A methionine near the end of the target chain, on a short stretch of helix just before the tail, is the landmark of this site. The target is an SCP2 domain-containing protein from unclassified Alphaproteobacteria, and the binder is a nanobody. Every structure and outcome here comes from computation, not from experiment.

Target sequence: MDKMSHVITHCIEQLPGLVNGNPQLVWRGRFLNTTFLMKIDSRPYYVTIKEGRIEDIQSGPALLRSWSFAVKASTQAWLKHWETFPEPGWHDIFSMAKTGQASIEGDLHPLMANLRYVKEVLAAPRAMIGG

Starting nanobody: QVQLVESGGGLVQAGGSLRLSCAASRRDPDIVGMAWFRQAPGKEREFVAKINLLVDRATYGDSVKGRFTISRDKGKNTVYLQMDSLKPEDTAVYYCAAFKLRYPYIDSDKYGYWGQGTQVTVSS

Predicted starting complex, target first:
Amino acid sequence: MDKMSHVITHCIEQLPGLVNGNPQLVWRGRFLNTTFLMKIDSRPYYVTIKEGRIEDIQSGPALLRSWSFAVKASTQAWLKHWETFPEPGWHDIFSMAKTGQASIEGDLHPLMANLRYVKEVLAAPRAMIGG
Amino acid sequence: QVQLVESGGGLVQAGGSLRLSCAASRRDPDIVGMAWFRQAPGKEREFVAKINLLVDRATYGDSVKGRFTISRDKGKNTVYLQMDSLKPEDTAVYYCAAFKLRYPYIDSDKYGYWGQGTQVTVSS
Repeated sequence: MDKMSHVITHCIEQLPGLVNGNPQLVWRGRFLNTTFLMKIDSRPYYVTIKEGRIEDIQSGPALLRSWSFAVKASTQAWLKHWETFPEPGWHDIFSMAKTGQASIEGDLHPLMANLRYVKEVLAAPRAMIGG
Repeated sequence: QVQLVESGGGLVQAGGSLRLSCAASRRDPDIVGMAWFRQAPGKEREFVAKINLLVDRATYGDSVKGRFTISRDKGKNTVYLQMDSLKPEDTAVYYCAAFKLRYPYIDSDKYGYWGQGTQVTVSS
């Protein structure tokens, strides 16, 4: 496993702990109940949220697995987003989408209604990579 | 356990150049960045430069911006510090450090490995 795949795998493995172990973050997302797709190049991660807690993350192709919205970007784009102090344009998923470095797709109502929560979940690996 | 070994230090006249190397004894997939620090006698350790190994982004201390360049060899576990336009104020022991992927529920050091240091002396 190369270094980038190693880092991605460990960040995703720790994501439930990063989110669920933060009571303020869980409270912020308390009304969100959905599964969303986080895609890192060709690697799909189906993140199931129940009342602001990550209940499950499924990796790899999942037949019949539904999702409400997706945030997709390359490995490099996610790693730039996860720098402790990302450069302008990489700090925010909508800025990344505006420049073609990410795509945001599907039913955006749950995303927009819980925007700060979802942004914090997607940025949680910053705590692991820092530097 | 990873060992970091610095080399390339020495004596140089002001305005000159040196290139420091920092070699890691083995690969550690948890190492996500490497940095250079320096310490002159009687002074606190000062950040010089760092490189994020995941995105190859370099960051520099204010006192060395424009004069020093950090780089790495992807094929080797080696990081370099090219030091140009050297000044007597750059005289110090230069240390290489590596920082690891952090696990927030474990209290861990930001920098997991340090080298022994290499002396750089810049004469007038």

Numbering runs sequentially along each chain, without an antibody scheme. Each round makes substitutions in the best design so far and is compared with it.

Q: Round 1 makes p.Ile31Val and p.Lys110Arg. In CDR1, Ile31 hydrogen-bonds through its backbone to target Lys3, while CDR3's Lys110 grazes target Gly131. What happens?

A: The pair outperforms the start in silico and is carried forward. Val31 keeps the backbone bond, and Arg110 makes no lasting contact. The contacts do not explain the gain.

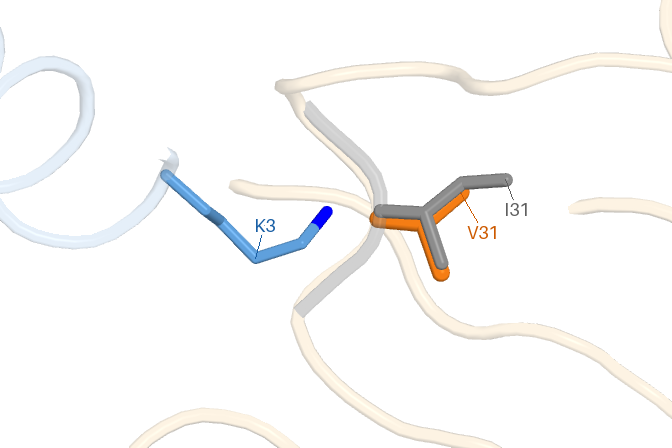
Close-up of p.Ile31Val by target Lys3, with the old side chain gray, the new one orange and target residues blue. Dashes in these pictures mark polar contacts in a single prediction; the text goes by what most predictions agree on, which may be fewer bonds.

Q: CDR1's Asp30 hydrogen-bonds to target His6, and CDR2's Val55 rests against target Leu79, Lys80 and Glu83. How do p.Asp30Asn and p.Val55Gly fare?

A: They are predicted to be very harmful. Asn30 keeps its bond, but Gly55 loses hold, and neighboring Leu54 leaves target Lys3, Val7 and Ile129. New contacts from binder Val32 and Asn52 do not compensate. Removing the side chain at 55 may unseat CDR2.

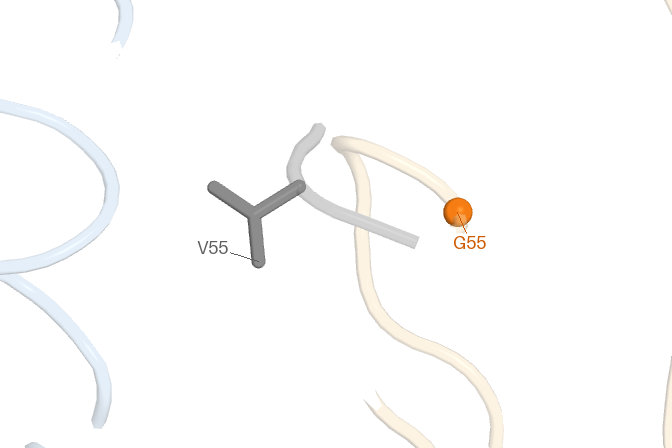
Close-up of p.Val55Gly, with the old binder laid onto the new pose and no target residue near enough to draw.

Q: CDR2's Leu54 nestles among target Lys3, Val7, Leu79 and Ile129, and CDR3's Leu101 meets target Val7, Met128 and Ile129. What of p.Leu54Ile with p.Leu101Tyr?

A: This variant underperforms badly in silico and cannot be placed reliably on the target. Both leucines share a hydrophobic patch between helices, which may not accommodate altered branching or a bulky ring. Either substitution could be responsible.

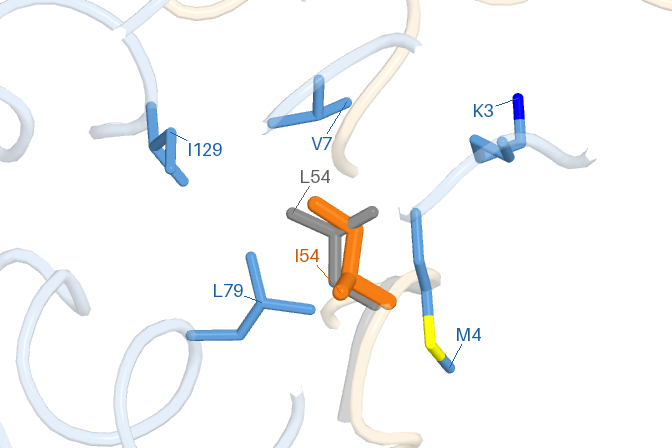
Close-up of p.Leu54Ile, overlaid on the earlier pose, with target Lys3, Met4, Val7, Leu79 and Ile129.

Q: In CDR1, Asp28's backbone bonds to target Lys3, and Asp30 to target His6. What does lengthening both, with p.Asp28Glu and p.Asp30Glu, do?

A: The pair is predicted to be harmful. Glu28 retains the backbone bond, but Glu30 touches His6 without hydrogen-bonding. The charge is unchanged, so the extra reach may spoil the bond's geometry.

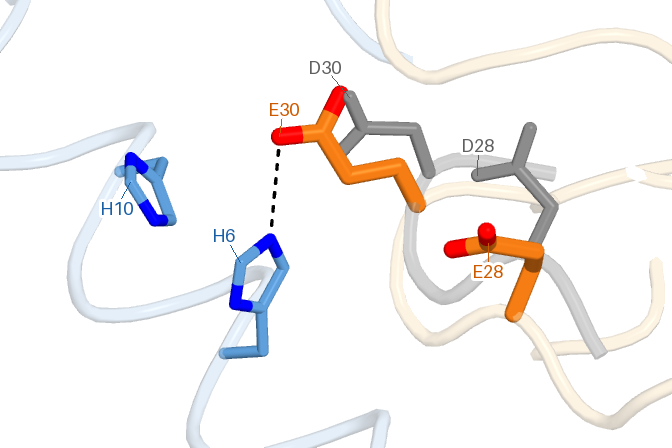
Close-up of p.Asp30Glu and p.Asp28Glu near target His6 and His10.

Q: CDR2's Arg57 forms salt bridges with Glu83 and Glu87 in a target loop. What follows from p.Arg57Val?

A: Valine underperforms in silico. It still touches Glu83, and binder Asn52 gains a hydrogen bond there, but the salt bridges vanish and binder Leu54 and Val55 lose some packing. This acidic loop probably favors a long, positive partner.

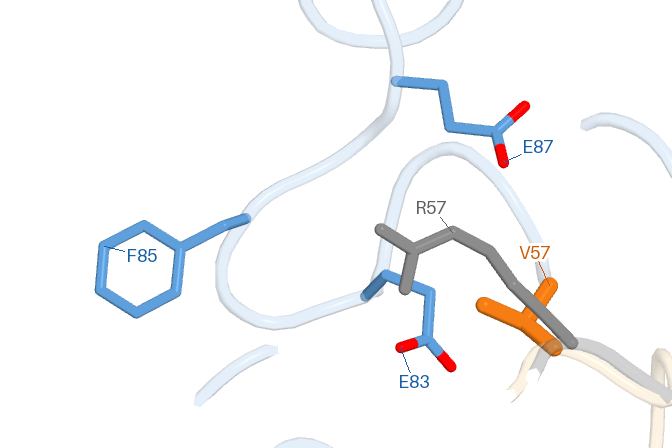
Close-up of p.Arg57Val with target Glu83, Phe85 and Glu87.

Q: Binder Leu101 lies against target Val7, Met128 and Ile129. How does p.Leu101Thr do alone?

A: It is predicted to be severely harmful, and no dependable pose emerges. Threonine is shorter and more polar, so it probably leaves this oily patch unfilled. With the tyrosine variant, this suggests a need for leucine's particular size and shape.

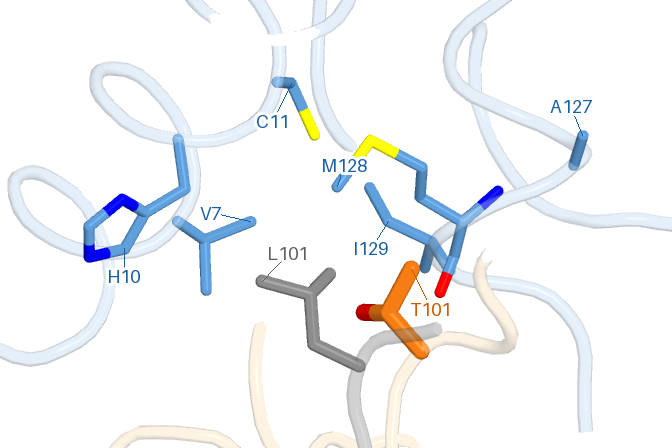
Close-up of p.Leu101Thr, overlaid on the earlier pose, with target Val7, His10, Met128 and Ile129 among its neighbors.

Q: Binder Asp28 holds target Lys3 by a backbone bond, and CDR3's Tyr105 leans on target Gly17. What comes of p.Asp28Asn and p.Tyr105Phe?

A: Together they underperform sharply in silico, leaving the nanobody's placement uncertain. One removes a charge and the other a hydroxyl, but the earlier contacts do not explain so large a loss.

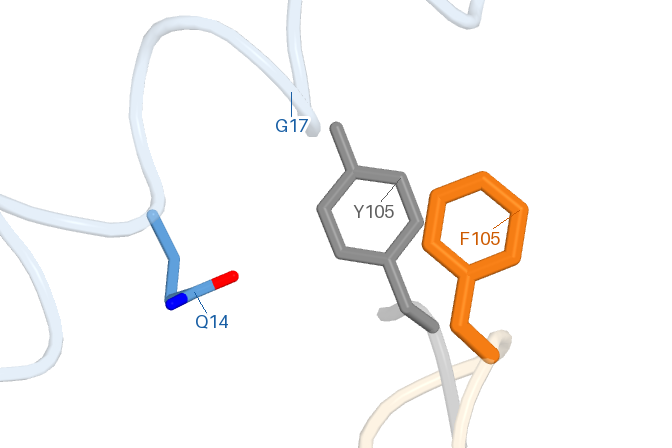
Close-up of p.Tyr105Phe, overlaid on the earlier pose, with target Gln14 and Gly17.

Q: CDR1's Pro29 touches target His6, and binder Val55 sits by target Leu79, Lys80 and Glu83. How do p.Pro29Leu and p.Val55Thr compare?

A: The pair is predicted to be helpful and joins the best design so far. Leu29 reaches target Lys3 as well as His6. Thr55 keeps valine's packing and adds a hydrogen bond to Glu83, while binder Arg57 gains one to the backbone of target Phe85. A valine-shaped residue with a hydroxyl plausibly suits this partly polar spot, though Leu29 may also contribute.

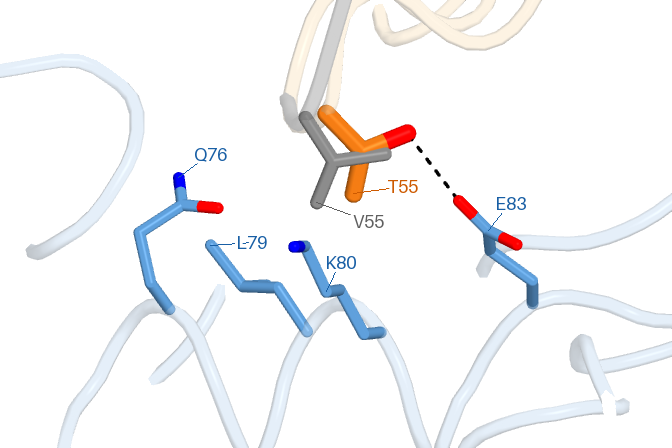
Close-up of p.Val55Thr with target Gln76, Leu79, Lys80 and Glu83.

Q: Binder Thr55 now bonds to target Glu83, and Arg57 engages target Glu83, Phe85 and Glu87. What about p.Thr55Ile with p.Arg57Lys?

A: In silico the variant underperforms by a wide margin, with no trustworthy pose. Isoleucine lacks the hydroxyl, and lysine, though positive, cannot spread hydrogen bonds as arginine does. Either could disrupt the network around Glu83.

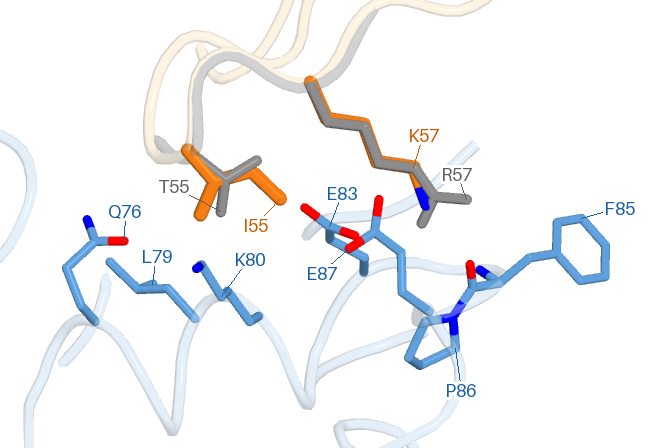
Close-up of p.Thr55Ile and p.Arg57Lys, overlaid on the earlier pose, near target Leu79, Lys80, Glu83, Phe85 and Glu87.

Q: In CDR3, Arg102 pairs backbone to backbone with target Met128, while Tyr103 bonds to target His10 and covers Gln14 and Met128. What do p.Arg102Lys and p.Tyr103Gln bring?

A: They are predicted to be harmful. Lys102 preserves the Met128 contacts, but Gln103 only brushes His10, which binder Leu101 now touches. Losing the ring's broad surface and its hydrogen bond is the likelier cause.

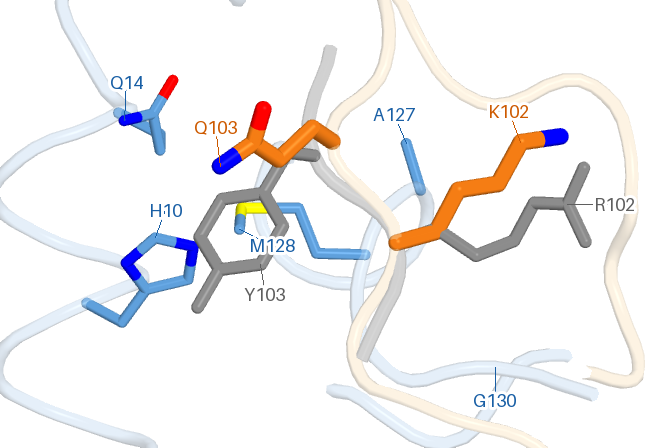
Close-up of p.Arg102Lys and p.Tyr103Gln with target His10, Gln14, Ala127, Met128 and Gly130.

Q: CDR2's Asn52 skims target Glu83, and binder Tyr105 now hydrogen-bonds to the backbone of target Gly17. What is the effect of p.Asn52Gly and p.Tyr105Leu?

A: The pair underperforms heavily in silico. Neither new residue stays in contact with the target. Glycine may make CDR2 too flexible, but the two effects cannot be separated.

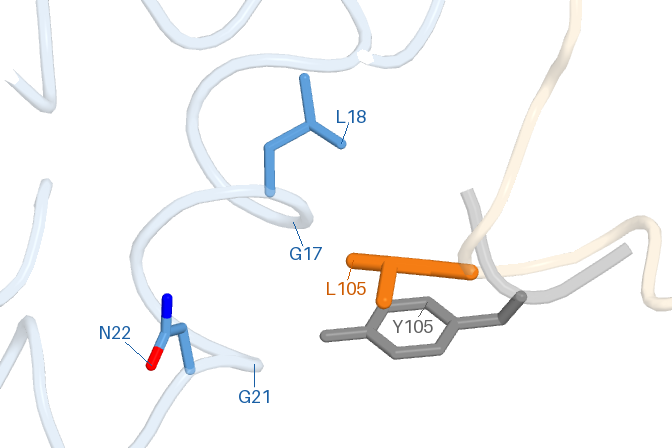
Close-up of p.Tyr105Leu with target Gly17, Leu18, Gly21 and Asn22.

Q: Starting again from binder Tyr105 and its bond to target Gly17, how does p.Tyr105Pro fare?

A: Proline is predicted to be helpful and is kept. It makes no persistent target contact, but neighboring Ile106 now meets target Ala127. The tyrosine's bond is thus dispensable, and proline may hold CDR3 in a favorable shape.

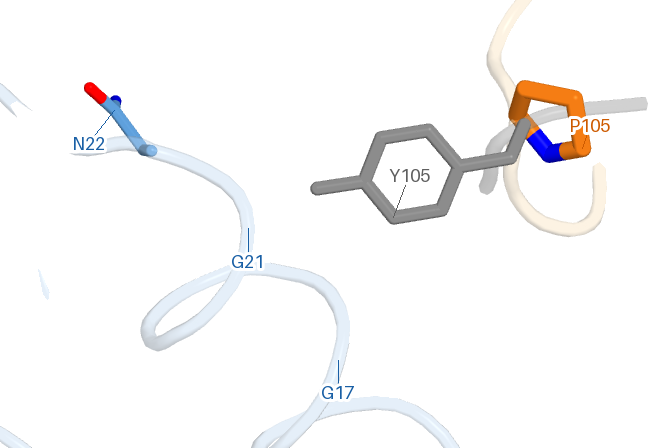
Close-up of p.Tyr105Pro with target Gly17, Gly21 and Asn22.

Q: Binder Leu54 fills the hydrophobic patch and bonds through its backbone to target Gln76, while Arg57 bridges target Glu83 and Glu87. What results from p.Leu54Ile and p.Arg57Gly?

A: The prediction is that they are very harmful. Ile54 picks up target Met4 but loses Ile129 and the Gln76 bond, and Gly57 scarcely reaches Glu83. The missing salt bridges probably matter, as with valine, and isoleucine may add to the cost.

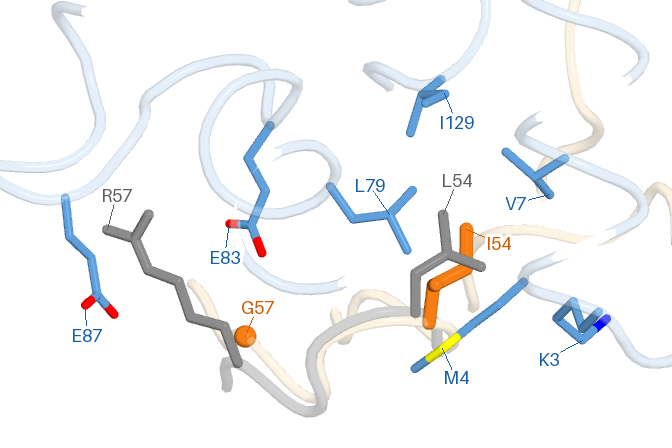
Close-up of p.Leu54Ile and p.Arg57Gly with target Val7, Leu79, Glu83, Glu87 and Ile129 among the surrounding residues.

Q: CDR3's Pro104 sits against target Gln14, Leu18 and Met128. What does p.Pro104Thr do?

A: Threonine underperforms in silico. It keeps no stable contact, and binder Ile106 leaves target Ala127. Proline's ring probably supplies both a nonpolar surface and a bend that positions the loop.

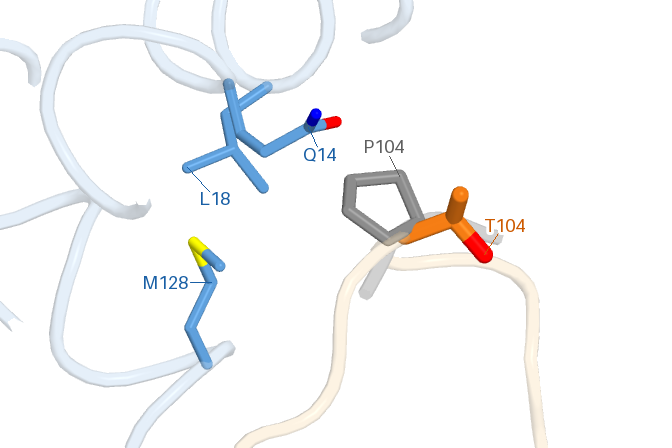
Close-up of p.Pro104Thr with target Gln14, Leu18 and Met128.

Q: Binder Val31 has its backbone bond to target Lys3, and Pro104 its contacts with target Gln14, Leu18 and Met128. What if p.Val31Ile accompanies p.Pro104Thr?

A: This combination is predicted to be harmful. Ile31 keeps the bond, but Thr104 only grazes Met128, and binder Tyr103 loses its His10 bond and its hold on Gln14 and Met128. Binder Leu101 and Pro105 gain contacts with target His10 and Leu18, respectively. Threonine again appears to disturb CDR3.

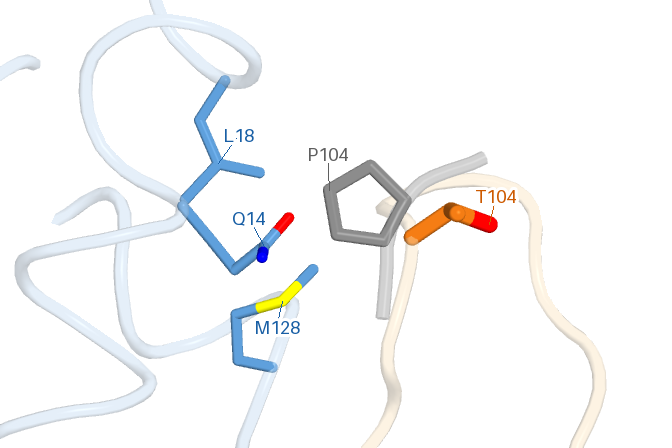
Close-up of p.Pro104Thr in this variant, with target Gln14, Leu18 and Met128.

Q: CDR1's Val32 lies just within reach of target Val7 and Ile129, as binder Asn52 does of target Glu83. How do p.Val32Ile and p.Asn52Ser perform?

A: They are predicted to be harmless, scoring about the same, and are not kept. Ile32 settles against Ile129, Ser52 has no regular contact, and binder Arg110 reaches target Gly130 and Gly131. However, binder Leu54 leaves Ile129, Thr55 packs less with Glu83, and Tyr103 loses its His10 bond. Gains and losses may cancel.

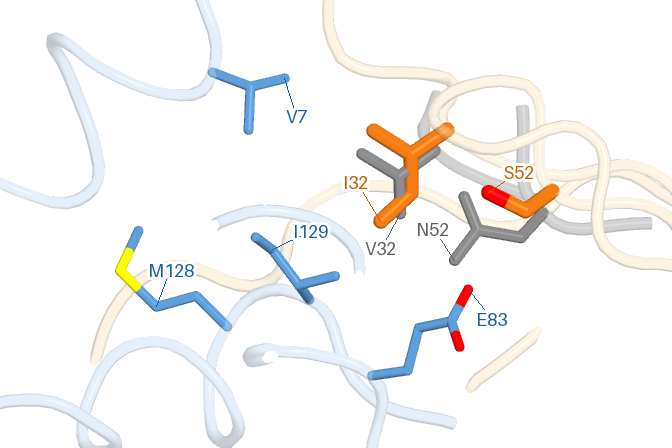
Close-up of p.Val32Ile and p.Asn52Ser with target Val7, Glu83, Met128 and Ile129.

The overall best design comes from round 12 and carries p.Pro29Leu, p.Ile31Val, p.Val55Thr, p.Tyr105Pro and p.Lys110Arg. It far outperforms the start in silico, with a confidently predicted interface.

Final nanobody: QVQLVESGGGLVQAGGSLRLSCAASRRDLDVVGMAWFRQAPGKEREFVAKINLLTDRATYGDSVKGRFTISRDKGKNTVYLQMDSLKPEDTAVYYCAAFKLRYPPIDSDRYGYWGQGTQVTVSS

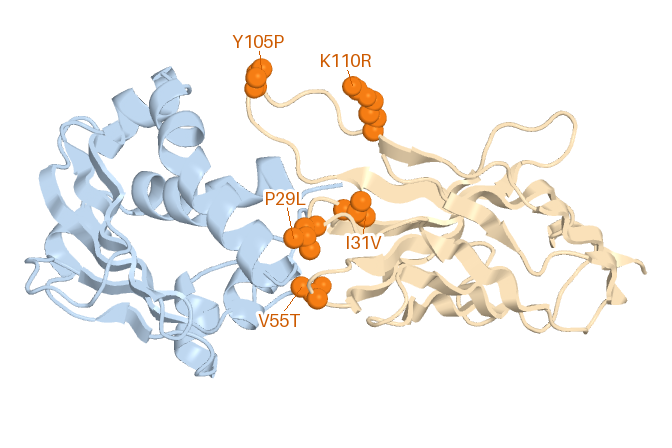
The whole final complex, with the target pale blue, the binder pale orange and side chains that differ from the start as orange spheres.

The predictions favor a binder that fills the target's hydrophobic patch at Val7, Leu79, Met128 and Ile129 with leucines at 54 and 101. Around target Met128, they favor a backbone pairing from binder 102, tyrosine at 103 reaching target His10, and prolines at 104 and 105, the latter apparently for loop shape. Target Glu83 and Glu87 are best met by arginine at 57, with a compact residue such as threonine at 55. At target Lys3 and His6, the favored CDR1 offers backbone bonds from 28 and 31, leucine at 29 and a short hydrogen-bonding side chain at 30.

The clearest things to avoid, each predicted to be harmful alone, are threonine at 101 or 104 and valine at 57. Glycines in CDR2, isoleucine at 54 and glutamates at 28 and 30 also look unfavorable, though they appear only in paired substitutions.